Scientist: The binder covers a surface of helices, strands and loops on the Salinicoccus signal transduction protein TRAP, where hydrophobic and aromatic side chains mix with polar and charged ones.

The target sequence is: MILIDKDQNYRVIIKENFASIRTNTETKYYTIIENRGDIENSGYCVLNNVYVNEGMEGPFEARFLSRQSNLDTVDGYKALRVMKSESDAYYVILSLWEEEEDFHNWQNSTQYQSTHKKRGTQSGLDRDVVDRAQSFNFRFSLGGE

The starting design, a 63-residue minibinder, is: QRDEAVEELQEAWEEMKDVLEEEGPEEFAIKYEGSASEEDIAKAYRLEENLKEIYFAYLLLLQ

Predicted structure:
Amino acid sequence: MILIDKDQNYRVIIKENFASIRTNTETKYYTIIENRGDIENSGYCVLNNVYVNEGMEGPFEARFLSRQSNLDTVDGYKALRVMKSESDAYYVILSLWEEEEDFHNWQNSTQYQSTHKKRGTQSGLDRDVVDRAQSFNFRFSLGGE
Amino acid sequence: QRDEAVEELQEAWEEMKDVLEEEGPEEFAIKYEGSASEEDIAKAYRLEENLKEIYFAYLLLLQ
């Protein structure tokens, strides 16, 4: 399966448990460690590039592997892939949406709860697990052949 | 119960937002990047955006 950016800046190739992401400057290769839903070359693609600090791969993966999920709980959400880089510290979380608006609506609708509860302030941020300064994101509409 | 990692990311993101809203962009940049230079202000905004996106990525994984 090939996901093609309408503006031709990105191309994602997915074969079995392997993926590649081509940008204008490089191609990177990934192993897919989580699969939800079916990939197709239509809609809106979000790539969250998360840098995971050395030795924190286990803690990072433990947060989401073995969870059950139902795609029907989120309108317009079609697919998800978690991809581990074969060459560096990045994980990519790929999500596929029917339309760009569906992604934005989901973000806007889900951030509401529990932010006013007092938690133990000593509970660390995942600063030790992820490096937010090195993380980055791509988003694009699909429309290639 | 909600996932601890998602809650920690949300709290950290909200802390950054509160600093920006209450103290303004110069103090925000000093706190997170060490200076109020135009470059460091832009970097602090990018840091906040990255934390936000990591939070939502984790949240999506738990759907």

Colleague: All structures and outcomes here are computed, with each effect judged from a model's assessment of the interface and nothing measured in a lab.

Scientist: How does the binder fare with L51F, A57L and L59M?

Colleague: The combination is predicted to be strongly deleterious. These helix 3 residues originally rest against target R132, N48 and W106, respectively. The variant has no reliable placement, so its contacts are unknown.

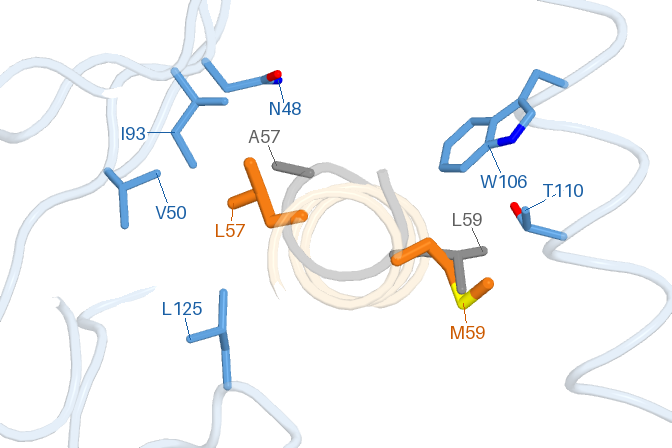
Binder A57L and L59M near target N48 and W106, with old side chains gray, new ones orange and target residues blue. These views use one predicted model apiece and draw its polar contacts as dashes; the text goes by what most predictions agree on, which may be fewer bonds.

Scientist: What about E8D, A57L and L62Q?

Colleague: Again the prediction is strongly deleterious. The original residues touch target G124, N48 and R67, respectively, but the new arrangement is uncertain. Both designs so far enlarge binder A57, hinting at limited room, though neither isolates it.

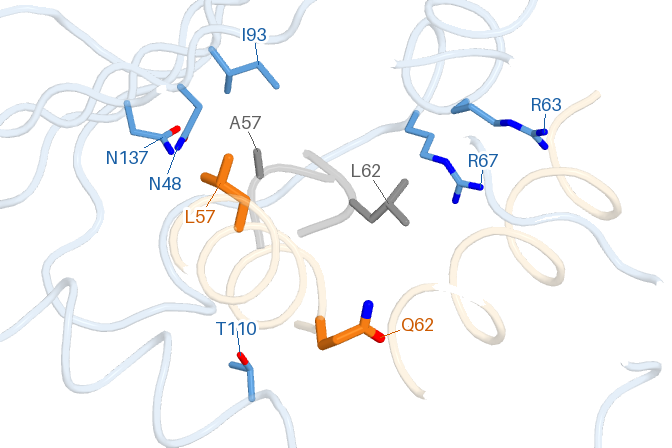
L62Q and A57L, overlaid on the earlier pose near target R67 and N48.

Scientist: And A5E alone?

Colleague: It is predicted to be deleterious. This helix 1 alanine sits against target R63. Glutamate could in principle pair with arginine, but no dependable pose emerges; perhaps the site needs something small.

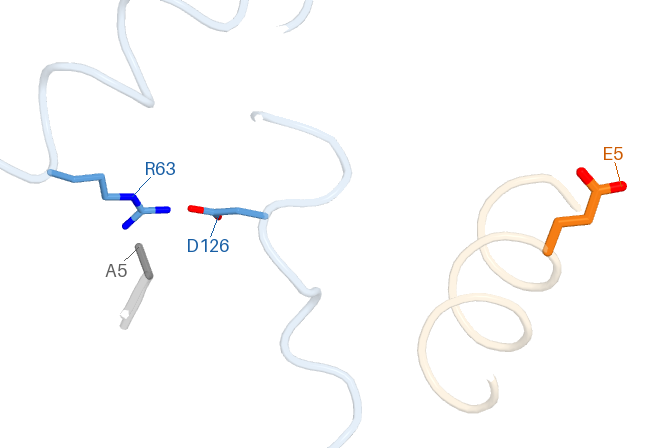
A5E, overlaid on the earlier pose near target R63 and D126.

Scientist: What does E14S do?

Colleague: It is predicted to be neutral. In helix 1, E14 has no consistent partner, whereas serine touches target Y112, as does binder K17. These contacts bring no evident advantage, and the start remains the incumbent, our best so far.

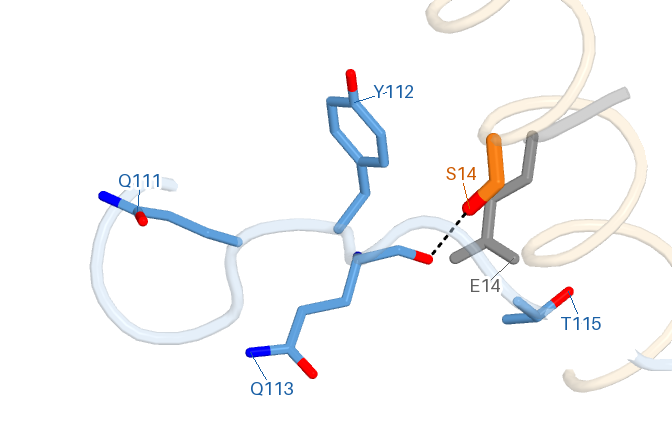
E14S near target Q111, Y112 and Q113.

Scientist: How about D3E, A12E and L51V?

Colleague: Together they are predicted to be strongly beneficial, and all enter the incumbent. In helix 1, A12 only grazes target L125, while E12 forms salt bridges with target R127 and R132, a plausible source of the gain. V51 keeps leucine's contact with R132, and loop residue 3 loses its salt bridge to target R67. No substitution can take sole credit.

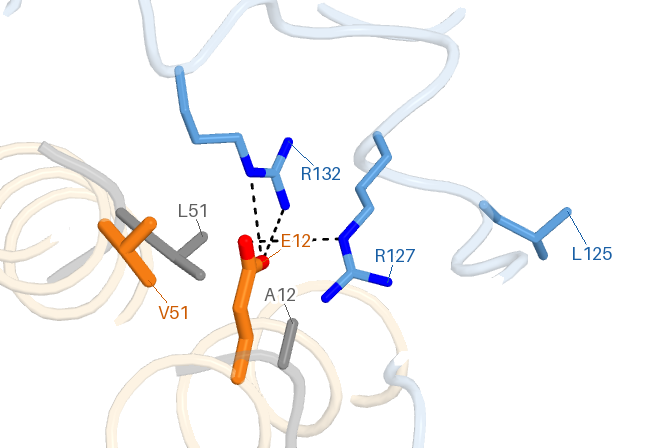
A12E and L51V near target L125, R127 and R132.

Scientist: From there, what does V51Q do?

Colleague: Its predicted effect is strongly deleterious. Valine lies against target R132, while the glutamine variant cannot be placed reliably. Leucine and valine both make that contact, suggesting that aliphatic side chains suit the arginine's hydrocarbon stem.

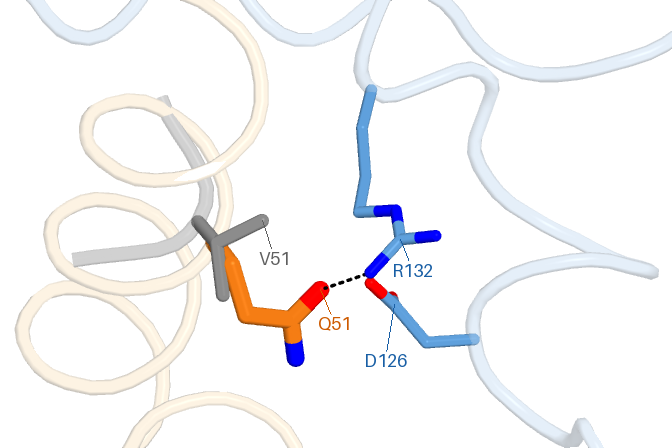
V51Q near target D126 and R132.

Scientist: And E15L, I54W and L61Q?

Colleague: They are predicted to be strongly deleterious, leaving the pose unresolved. Binder E15 has no regular partner and I54 only brushes the target, but L61, in helix 3, nestles against target F64 and L80. Polarity at 61 or bulk at 54 could be responsible.

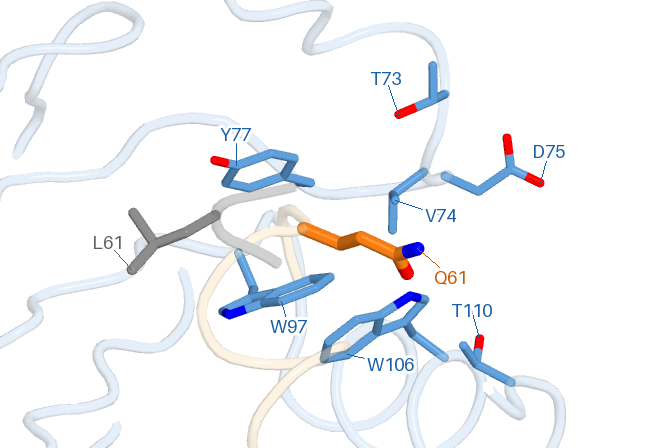
L61Q, overlaid on the earlier pose near target V74, Y77 and W106.

Scientist: What about E8D, L9N and N50L?

Colleague: This set is also predicted to be strongly deleterious, with no trustworthy new contacts. In the incumbent, E8 hydrogen-bonds to the target backbone at L125 and D126, and N50 does so at R132 and S135; L9 makes little contact. Aspartate may fall short, and leucine's side chain cannot hydrogen-bond.

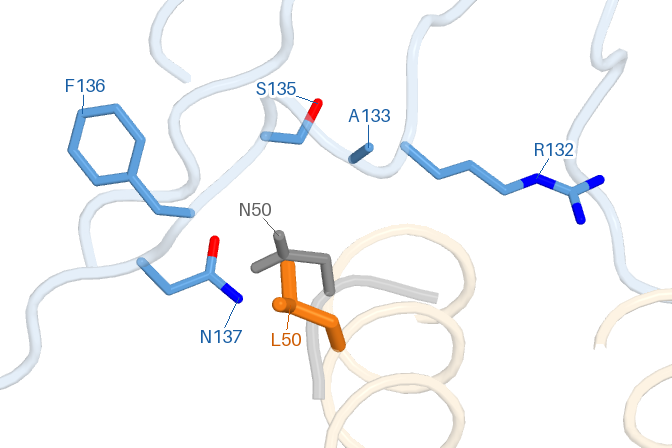
N50L near target R132, S135 and N137.

Scientist: And R2G, L47F and N50Y?

Colleague: The model calls them strongly deleterious and finds no convincing pose. Binder R2 lies against target R63 and R67, and L47 against R132 and A133. Glycine might ease charge repulsion, but the aromatic rings may disrupt helix 3's fit and N50's hydrogen bonds.

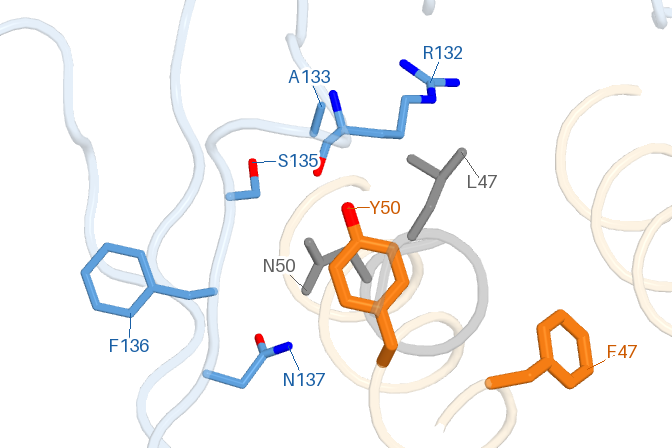
N50Y and L47F, overlaid on the earlier pose near target R132, A133 and S135.

Scientist: What happens with Y58L?

Colleague: It is predicted to be strongly deleterious. This helix 3 tyrosine contacts target F60 and R63 and hydrogen-bonds to D126. Leucine touches target F60 and F64 but loses the other two, so hydrophobicity alone seems insufficient.

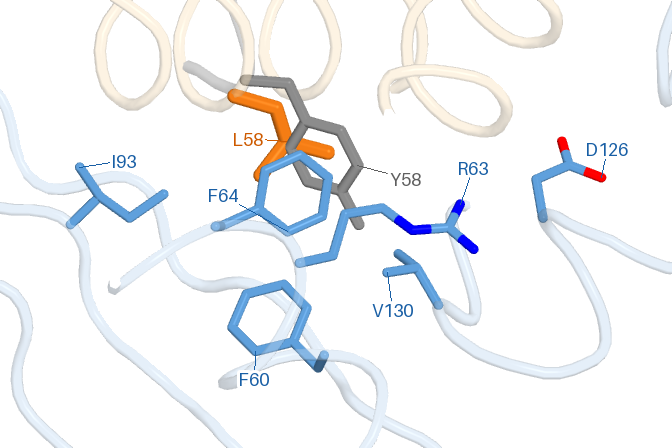
Y58L near target F60, R63, F64 and D126.

Scientist: And E3D?

Colleague: Restoring aspartate is predicted to be beneficial, and this design becomes the incumbent. Either residue only skims the target, so local contacts do not explain the gain. Elsewhere, binder L61 and L62 regain contact with target I93 and R67, respectively.

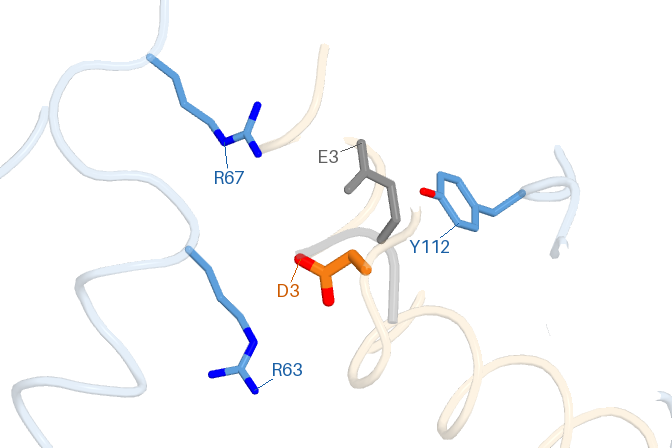
E3D near target R63, R67 and Y112.

Scientist: How do E14D, E49R and L60R fare?

Colleague: They are strongly deleterious in the prediction, and the placement is uncertain. Binder E14 and E49 hardly reach the target, whereas L60 sits among target Y77, L80, W97 and W106. A charge in that hydrophobic pocket is the likeliest problem.

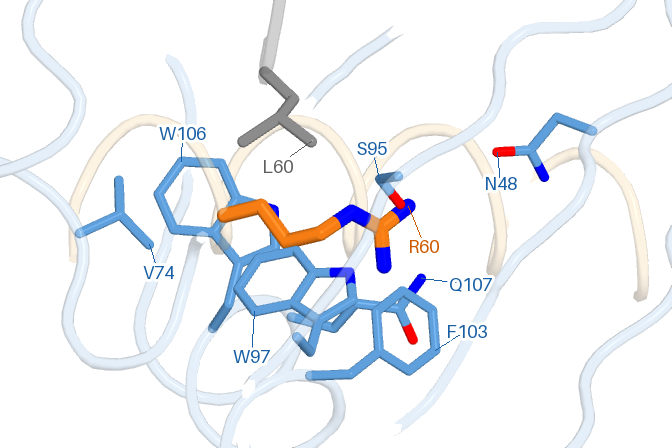
L60R, overlaid on the earlier pose near target W97 and W106.

Scientist: What about Q63M?

Colleague: It is predicted to be strongly deleterious, without a reliable pose. The binder's terminal glutamine touches target V74 and W106 and hydrogen-bonds to T73. Methionine is similar in length but lacks the amide, suggesting that this bond matters.

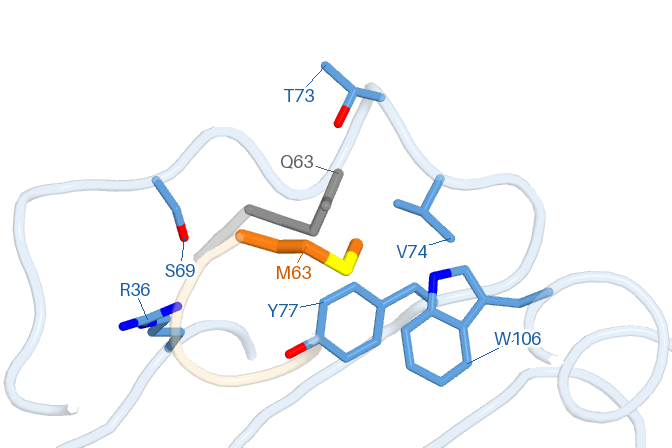
Q63M near target T73, V74 and W106.

Scientist: And L61D?

Colleague: The expected effect is strongly deleterious. Leucine fits against target F64, L80 and I93, and its backbone hydrogen-bonds to R36. Aspartate's contacts are unresolved, but burying a carboxylate there is probably costly.

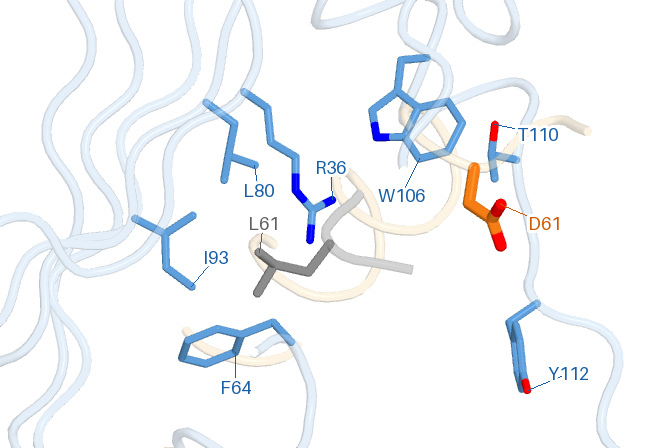
L61D, overlaid on the earlier pose near target F64, L80 and I93.

Scientist: What does E12Y do?

Colleague: It is predicted to be deleterious. Both salt bridges to target R127 and R132 disappear, and tyrosine only grazes R132. That supports a role for negative charge here.

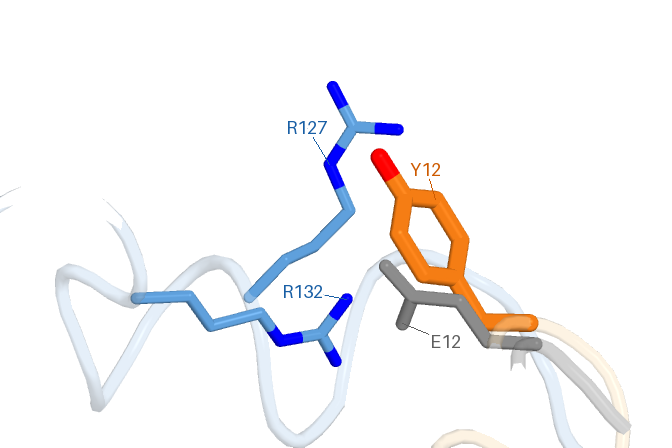
E12Y near target R127 and R132.

Scientist: How about D3E, E53N and L59K?

Colleague: The trio is predicted to be deleterious. In helix 3, N53 trades glutamate's salt bridge with target R139 for a hydrogen bond and loses bonds to N48 and Q107. K59 keeps target W106 but exchanges Y112 for T110. E3 has no stable contact and undoes a favorable substitution, so all three may contribute.

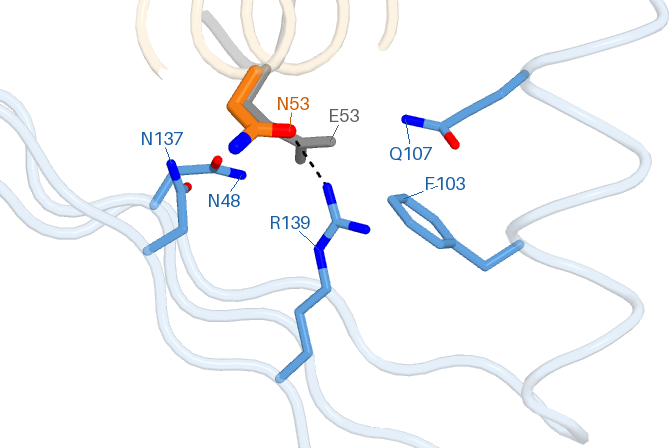
E53N near target N48, Q107, N137 and R139.

Scientist: And L47F by itself?

Colleague: Even alone, it is predicted to be strongly deleterious. Phenylalanine loses leucine's contacts with target R132 and A133, and binder N50 loses its hydrogen bond to target N137. The ring apparently fits poorly and unsettles its neighbor.

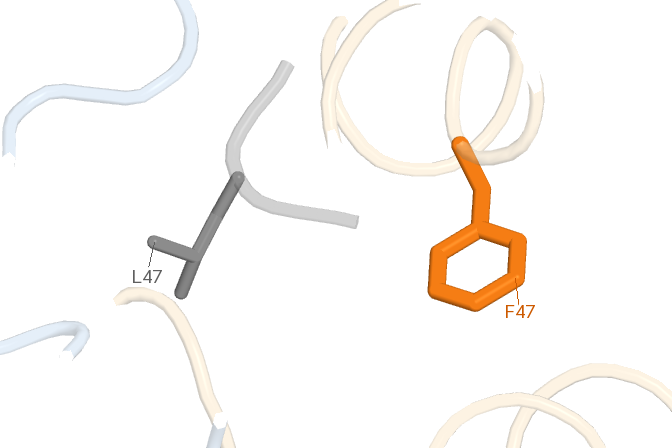
L47F, with the old binder overlaid on the new pose and no target residue close enough to draw.

Scientist: What about Q10I, E12S and I54Y?

Colleague: They are predicted to be strongly deleterious, with no dependable pose. Binder Q10 hydrogen-bonds to the backbone of target Y112, and E12 pairs with two arginines. Losing those polar contacts could explain it, as could crowding where I54 lightly meets target V50 and V130.

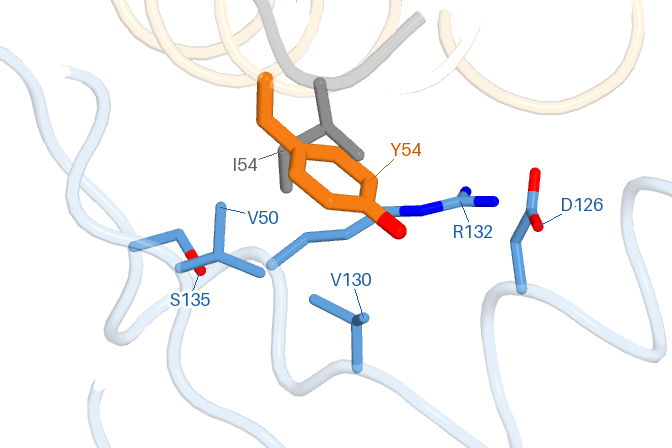
I54Y near target V50, V130 and R132.

Scientist: Which design comes out best overall?

Colleague: The incumbent after E3D, predicted to be far better than the start. With position 3 restored, it differs only by A12E and L51V: QRDEAVEELQEEWEEMKDVLEEEGPEEFAIKYEGSASEEDIAKAYRLEENVKEIYFAYLLLLQ

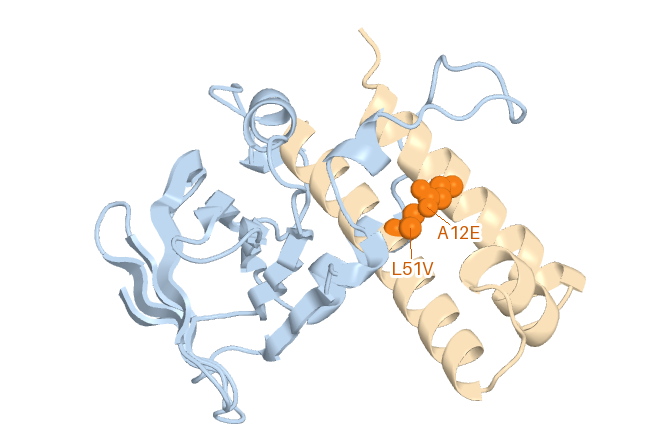
The final complex, with the target pale blue, the binder pale orange and the A12E and L51V side chains as orange spheres.

Scientist: What does this target want from a binder?

Colleague: The predictions favor an interface carried largely by helix 3. Binder L60 and L61 fill hydrophobic sites, while L47 and V51 provide aliphatic side chains beside target R132. Polar contacts surround them: binder Y58 with target D126, Q63 with T73, and helix 1's acidic E12 with R127 and R132. Aspartate is preferred to glutamate at binder position 3. Keeping binder N50, E53 and a small A57 also looks sensible, though that rests on combined substitutions.

The predictions disfavor charge at binder position 61 and probably 60, glutamate at 5, glutamine at 51, phenylalanine at 47, possibly aromatics at 54, and losing the hydrogen-bonding groups at 58 or 63.